# Tuning a minibinder against a NUMOD4 domain-containing protein

An arginine at the end of a helix offers a binder several ways to take hold: a positive charge to pair with, a long side chain to lie against, and a backbone open to hydrogen bonds. One such arginine marks the basic, largely helical site on our target, a NUMOD4 domain-containing protein from Mycobacteriaceae. Every structure and verdict here comes from computation, and no affinity has been measured.

Target sequence: MDDMDKPVLTEDELWEYLHYDEGLPVTRRSIKHAVIRREIIPTRLGNSNFFSKRDGLHWIASRRQTGVYRVKSPAAQ

Starting binder, 92 residues: SKERKERIKRIKELLIKAIELVNTDPKKADKLLDDALEIQADEVEKNGPEVAFSESYELYKKASDIFDLALLKGKISEKEKKEIIKLLKKLQ

Computed backbone of the complex, before any changes:
């Protein structure tokens, strides 16, 4: 199993990884919301939930705004 | 329902008080936001995950997200306050 896929992080440790190690502007509550909404799926081991680094990065990738988003031409001032 | 109306009233009270505290007591503002999330987490646990996709949850979450970014910066702007209040007025 790739170390990135090992579900060894608690929810708080996942936030610490994303915020401090990866430098992302994510908050502890945004992670808790994502888990509540099943946007991040925990691995249940015993009676506790754990997360991998890849779980967090996959969620970050899913937050990317794509598609219908439009920006006015830079020349239009 | 009466229980739903009371939960929403409580969440609004917590977030409004947190607005008043962000610049002067950010740790207490942060705790009030945690209290509001716990109310919503308890409802999801009792009533199922579809609660977390309701319009009221979405409005609450949008307000909470603006707050969280303001706390990350260490201050809340007047624009951010106005947007949060606008979202809370829609919350029912």
């Amino acid at each position: 199993m790739d170390d990135m896929d090992k579900p060894v992080l608690t929810e708080d440790e996942l936030w610490e990884y994303l915020h401090y190690d990866e430098g992302l502007p994510v908050t502890r509550r945004s992670i808790k919301h994502a888990v509540i909404r099943r946007e991040i799926i925990p691995t249940r081991l015993g009676n506790s939930n754990f997360f991998s680094k890849r779980d967090g990065l996959h969620w970050i990738a899913s937050r990317r705004q794509t598609g219908v988003y439009r920006v006015k031409s830079p020349a239009a001032q | 329902s009466k229980e739903r109306k009371e939960r929403i009233k409580r969440i609004k009270e917590l977030l409004i008080k947190a607005i008043e505290l962000v610049n002067t007591d950010p740790k207490k503002a942060d705790k009030l936001l945690d209290d509001a999330l716990e109310i919503q987490a308890d409802e999801v646990e009792k009533n199922g995950p579809e609660v977390a996709f309701s319009e009221s949850y979405e409005l609450y979450k949008k307000a909470s997200d603006i707050f969280d970014l303001a706390l990350l910066k260490g201050k809340i702007s007047e624009k951010e306050k106005k947007e949060i209040i606008k979202l809370l007025k829609k919350l029912q």

That arginine is the target's R37, met by the binder's third and fourth helices. The target's H33 lies a turn away, and R29, a turn further, faces the binder's second and fourth helices. Every mutation is on the binder, and each variant is built from and compared with the best design so far.

## F53->E/D68->Q

The binder's F53 rests against target R37. Its D68 hydrogen-bonds to target T27, forms a salt bridge with R29 and lies against both. After F53->E/D68->Q, does predicted binding go down?

Yes, steeply. The binder can no longer be placed reliably on the target. An aromatic ring and a salt-bridging charge disappear together, so this variant alone cannot assign the blame.

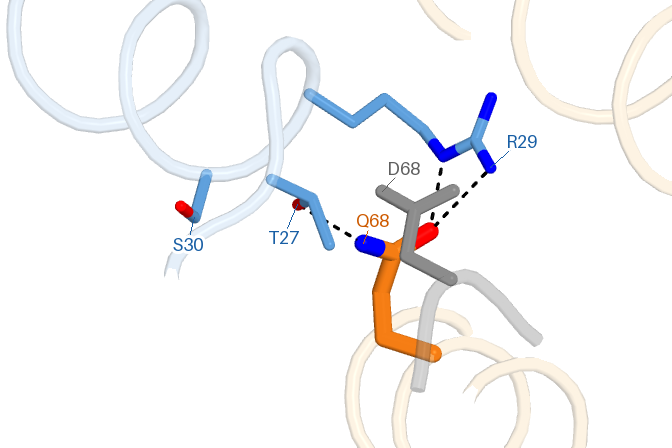
D68->Q beside target T27, R29 and S30, with the old side chain gray, the new one orange and target residues blue. Only one of the repeated predictions is pictured each time, with dashes for its possible hydrogen bonds; only those that persist from model to model count as bonds in the text.

## E58->A

In the fourth helix, binder E58 makes a salt bridge with target R37. Does E58->A damage the interface?

No, predicted binding holds, and the starting design stays. Alanine makes no lasting contact, and binder K61 no longer sits close to the like-charged target R63. Either that relief offsets the loss or the salt bridge is worth little.

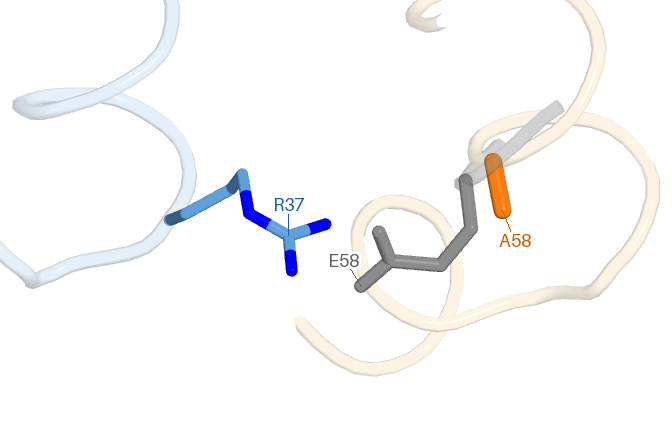
E58->A near target R37.

## D68->Q

Now binder D68, the partner of target T27 and R29, changes by itself. Is D68->Q worse at binding than the best design so far?

Yes, it is predicted to be far worse, with no dependable bound arrangement. This mutation is enough to explain the failure of F53->E/D68->Q. Glutamine can hydrogen-bond, but it is longer and neutral, which suggests that the site needs aspartate's charge, its short reach, or both.

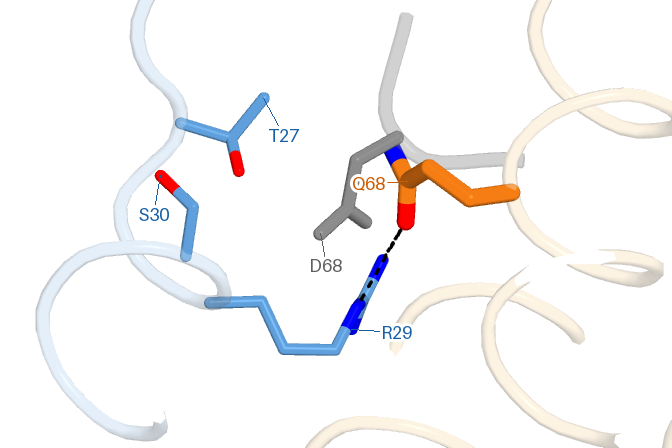
D68->Q with target T27, R29 and S30.

## Y60->H/D68->Y

Binder Y60 lies against target H33, two helical turns from where binder D68 meets T27 and R29. Would Y60->H/D68->Y be a gain or a loss?

A large predicted loss, leaving the binding position uncertain. Tyrosine is bulky and cannot form a salt bridge, so position 68 is the likely culprit. The histidine's own effect remains unknown.

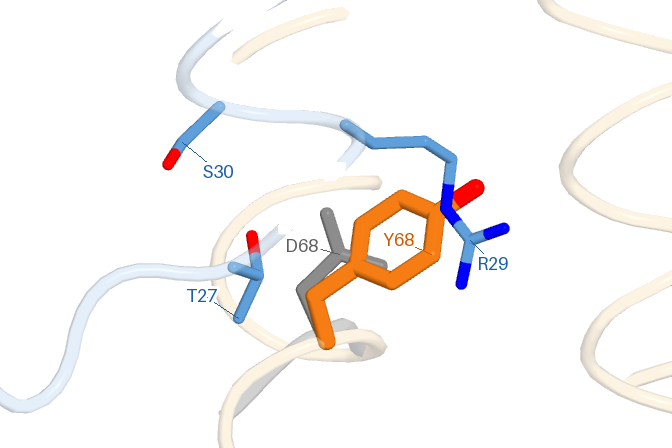
D68->Y laid onto the earlier design's pose, with target T27, R29 and S30.

## S64->N

Binder S64, in the fourth helix, only grazes target R29 and H33. Is the binder improved by S64->N?

It appears not: predicted binding is about the same, and serine stays. Asparagine does add a hydrogen bond to target H33. Polar groups give up bonds to water when they pair, which may explain why a new one brings no clear benefit.

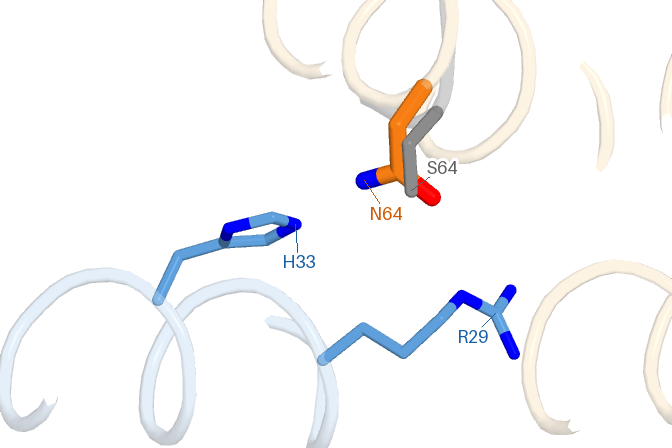
S64->N near target R29 and H33.

## L37->A

In the second helix, binder L37 leans on target R29 and K32. Which way does L37->A move predicted binding?

Downward. Alanine still touches K32 but loses R29, and a new contact between binder P49 and target R38 does not compensate. Arginine and lysine have hydrocarbon stems beneath their charged tips, and leucine probably covers these better than a methyl group can.

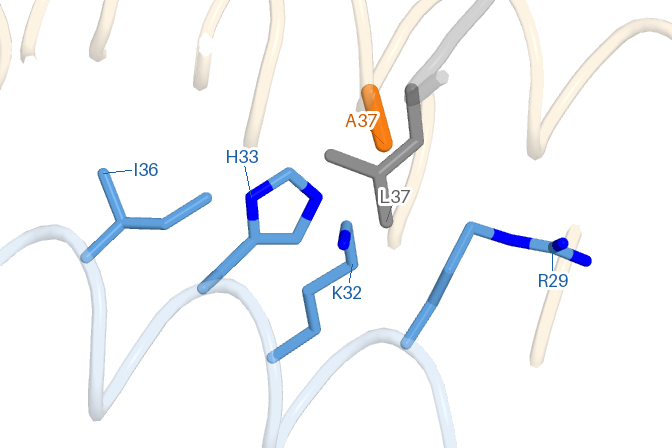
L37->A among target R29, K32, H33 and I36.

## D68->Q/L71->R

Binder D68 holds target T27 and R29, while binder L71, a turn along, just brushes R29. Does predicted binding fall after D68->Q/L71->R?

Yes, sharply, and no convincing complex emerges. D68->Q already does this alone, so we learn only that arginine fails to rescue it. A positive charge is an unlikely remedy beside target R29.

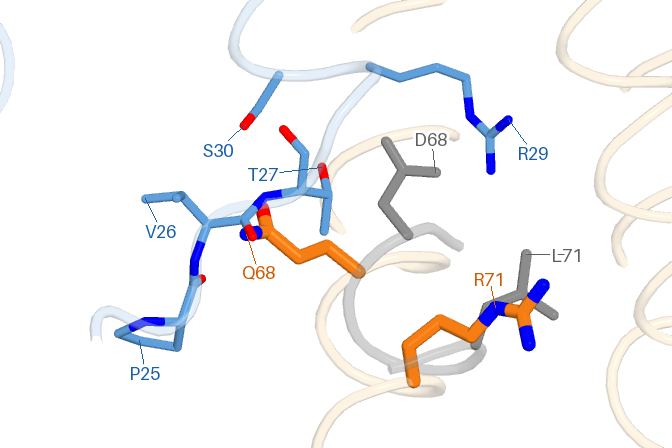
D68->Q/L71->R laid onto the earlier design's pose, near target P25, V26, T27, R29 and S30.

## F53->Y

The ring of binder F53, in the third helix, sits against target R37. Does F53->Y harm the interface?

No, predicted binding improves, and this becomes the best design so far. Tyrosine keeps the contact with R37, hydrogen-bonds to its backbone and reaches target P74. Binder P49 also meets target R38. The added hydroxyl probably helps because it supplies a polar anchor without sacrificing the ring's packing.

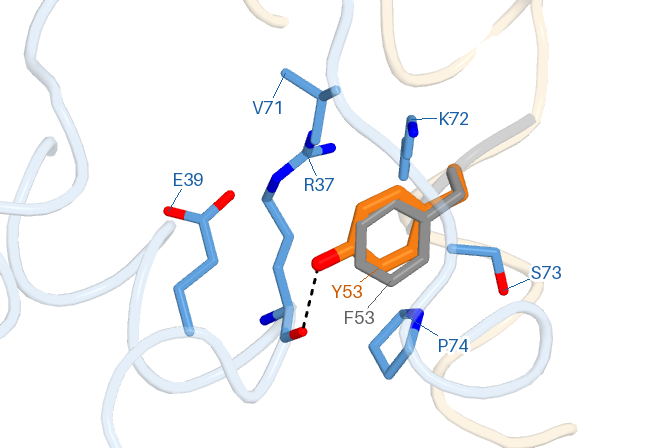
F53->Y with the old binder laid onto the new pose, near target R37, E39 and P74.

## K89->E

Binder K89, in the fifth helix, has no persistent contact with the target. Is K89->E worse than the best design so far, which now carries Y53?

No, the predictions are comparable, and lysine stays. Glutamate finds no partner either. A negative charge might seem attractive against a basic site, but this position is probably too remote to matter.

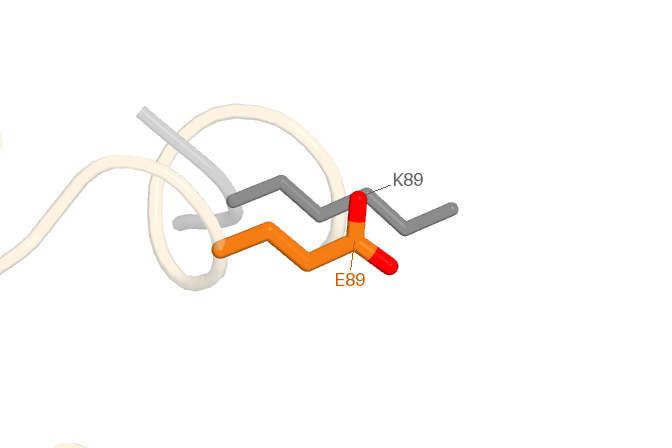
K89->E, with no target residue close enough to draw.

## S64->I

In the best design so far, binder S64 makes only glancing contact with target H33. Would S64->I be a gain or a loss?

A large loss in predicted binding. Isoleucine settles against target R29, but binder K61 stops packing against R37, and a salt bridge between binder E38 and target K32 disappears. Since asparagine is tolerated, the trouble may be a branched, nonpolar side chain crowding this polar spot and shifting the interface.

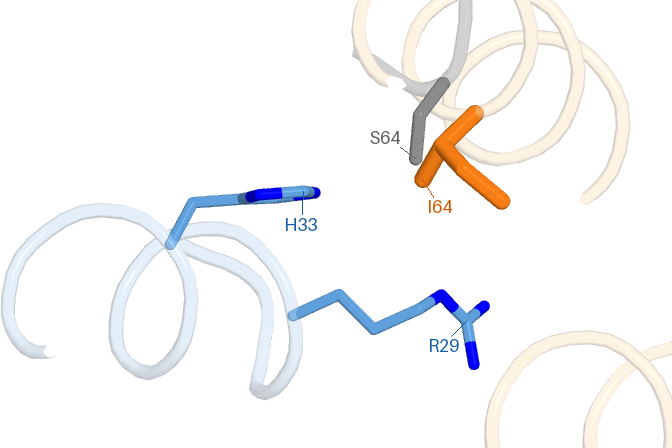
S64->I near target R29 and H33.

## D68->I

Binder D68 still hydrogen-bonds to target T27 and pairs with R29. Does D68->I improve the binder?

It appears not: predicted binding is far worse, and the binder finds no settled position. Isoleucine can make neither polar interaction. Together with the glutamine result, this suggests that neither nonpolar packing nor a neutral amide can replace the carboxylate.

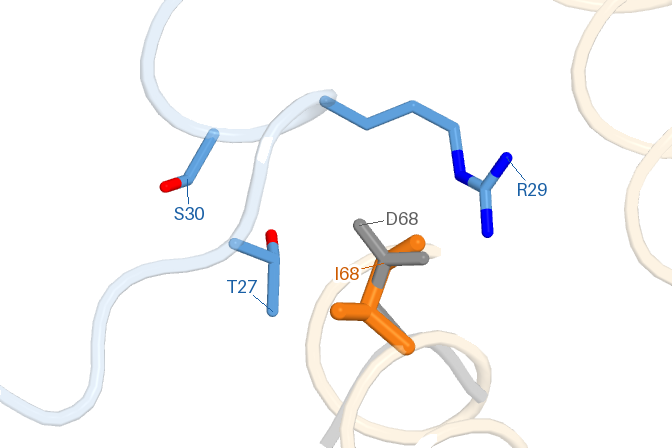
D68->I laid onto the earlier design's pose, with target T27, R29 and S30.

## E58->Y

Binder E58 remains paired with target R37. In which direction does E58->Y take predicted binding?

Downward. Tyrosine gains no stable contact, and the salt bridge from binder E38 to target K32 is lost. Alanine also removes E58's charge, without harm, so the bulky ring is the likelier problem, though the contacts do not show exactly why.

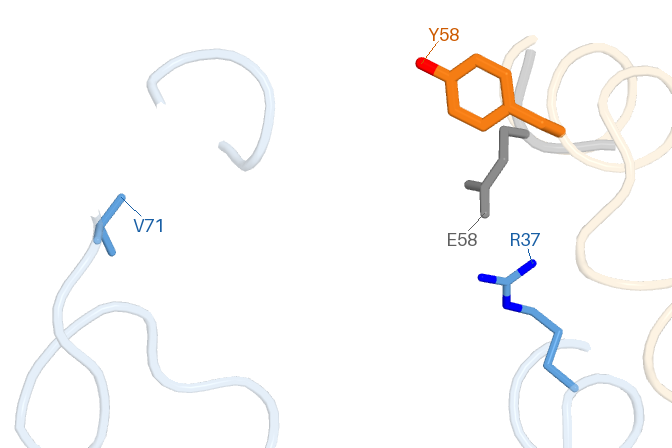
E58->Y near target R37 and V71.

## D30->W/D68->Q

Binder D30, in the second helix, forms salt bridges with target R28 and R29 and a hydrogen bond to R29 involving the backbone. Binder D68 engages R29 and T27 from the fourth helix. With D30->W/D68->Q, does predicted binding drop?

Yes, by a wide margin, with no trustworthy placement. Target R29 loses acidic partners on both helices, but D68->Q is so damaging alone that tryptophan cannot be judged.

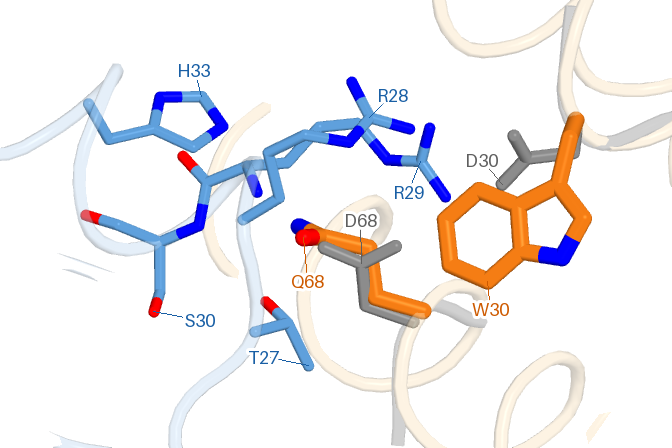
D30->W/D68->Q laid onto the earlier design's pose, with target T27, R28, R29, S30 and H33.

## D34->P/E38->I

Along the second helix, binder D34 forms salt bridges with target R28 and R29, and binder E38 with K32. Does D34->P/E38->I damage the interface?

Yes, predicted binding suffers badly, and the complex becomes ill defined. Both charges are gone, and proline, lacking a backbone NH, may also disrupt the helix. The two mutations' effects cannot be separated.

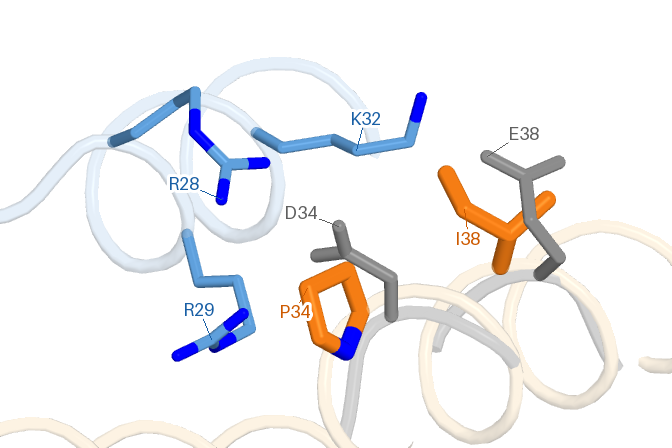
D34->P/E38->I laid onto the earlier design's pose, near target R28, R29 and K32.

## Q40->Y/L91->M

Neither binder Q40, in the second helix, nor L91, in the tail, keeps a regular contact with the target. Is Q40->Y/L91->M worse than the best design so far?

No, it is predicted to bind better, and both mutations carry forward alongside Y53. Y40 lies across target H33, I36 and R37 and hydrogen-bonds to R37. Binder Y60 takes over from Y57 in hydrogen-bonding to H33, while binder A52 stops packing against R37 and binder E38 releases K32.

M91 stays out of contact, so the tyrosine filling unused space is the plausible cause, although neither mutation is tested alone.

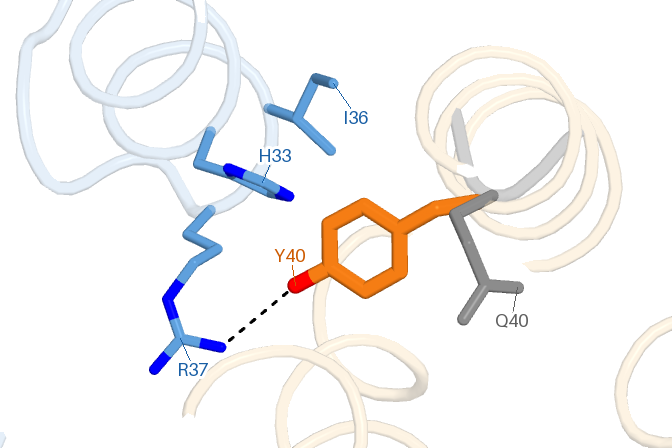
Q40->Y with target H33, I36 and R37.

## K89->E

In the design carrying Y40, Y53 and M91, binder K89 still has no regular target partner. Would K89->E be a gain or a loss here?

Neither, by prediction, and it is not kept. Binder D34 picks up a salt bridge with target R28, but E89 itself remains out of contact, again suggesting that its charge matters little.

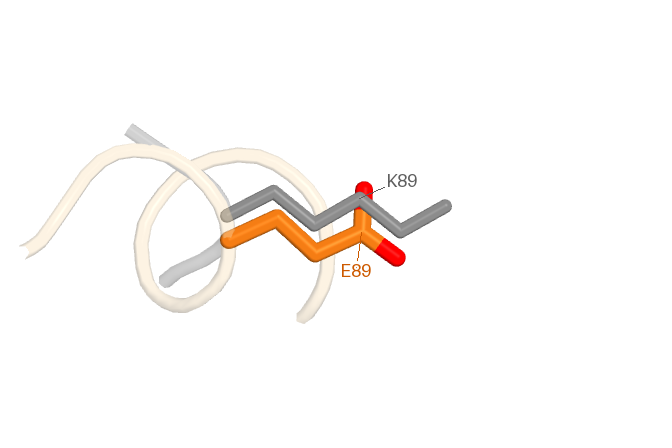
K89->E, with no target residue within drawing range.

## E58->W/D68->L

Binder E58 pairs with target R37, and binder D68 with R29 and T27. Is the binder improved by E58->W/D68->L?

It appears not: predicted binding worsens greatly, and no reliable arrangement remains. Each mutation echoes an earlier setback, a large ring at 58 and a nonpolar residue at 68, so both may contribute.

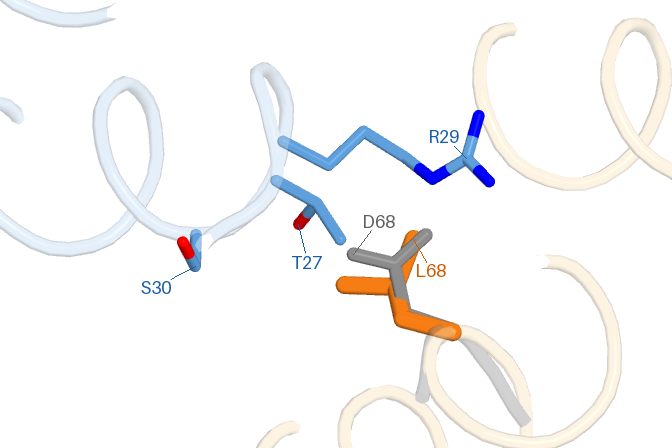
D68->L laid onto the earlier design's pose, with target T27, R29 and S30.

## Y40->K/A52->D

Binder Y40 covers target H33, I36 and R37 and hydrogen-bonds to R37. Binder A52 makes a backbone hydrogen bond with that same arginine. Which way does Y40->K/A52->D move predicted binding?

Far downward, with the binder's location left in doubt. Lysine trades a broad ring for a positive charge near target R37, while aspartate may crowd the close backbone approach. Either could be responsible.

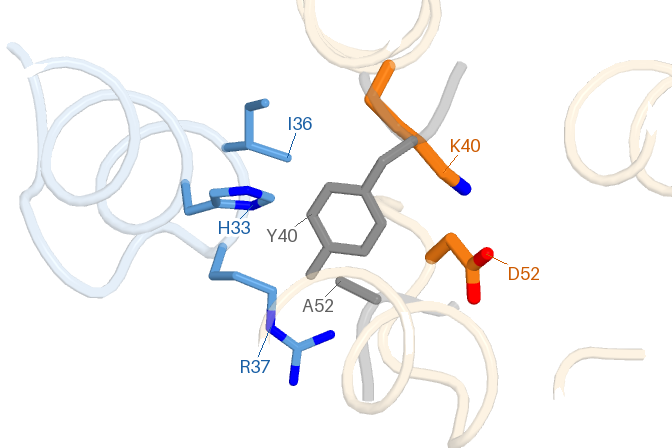
Y40->K/A52->D near target H33, I36 and R37.

## What this target wants from a binder

The best design overall carries Q40->Y/F53->Y/L91->M. It is predicted to bind far better than the starting design, through a confidently modelled interface.

Final sequence: SKERKERIKRIKELLIKAIELVNTDPKKADKLLDDALEIYADEVEKNGPEVAYSESYELYKKASDIFDLALLKGKISEKEKKEIIKLLKKMQ

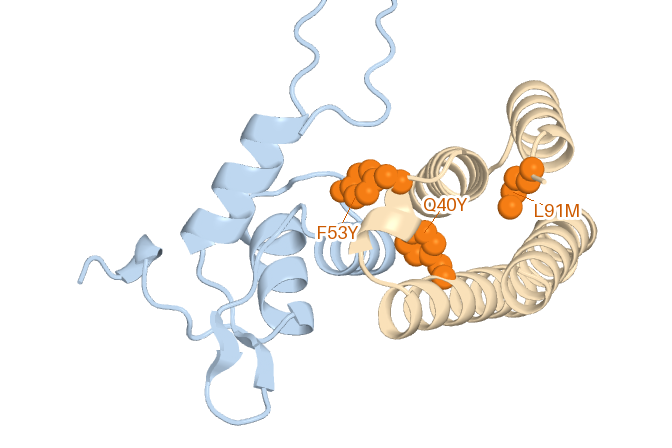
The final complex, with the target pale blue, the binder pale orange and the changed side chains as orange spheres.

Around target R29, the predictions favor acidic side chains backed by nonpolar packing. Binder D68 has the strongest support: it bridges T27 and R29, and every variant replacing it fares far worse. Binder L37 does better than alanine against the stems of R29 and K32. Binder D30 and D34 also pair with R29, though neither is changed alone.

Around target H33, I36 and R37, the predictions favor well-placed tyrosines that both pack and hydrogen-bond. The evidence is direct for binder Y53 and inferred for Y40. Binder Y60 on H33, V44 on I36 and the backbone bond from A52 to R37 round out this patch.

The predictions argue against removing the aspartate at binder position 68, shrinking L37, placing a large ring at 58 or putting isoleucine at 64, where serine or asparagine suits. Proline in the second helix and lysine near target R37 are suspect, though each appears only with another mutation. Reversing the charge at position 89, away from the interface, brings no predicted benefit.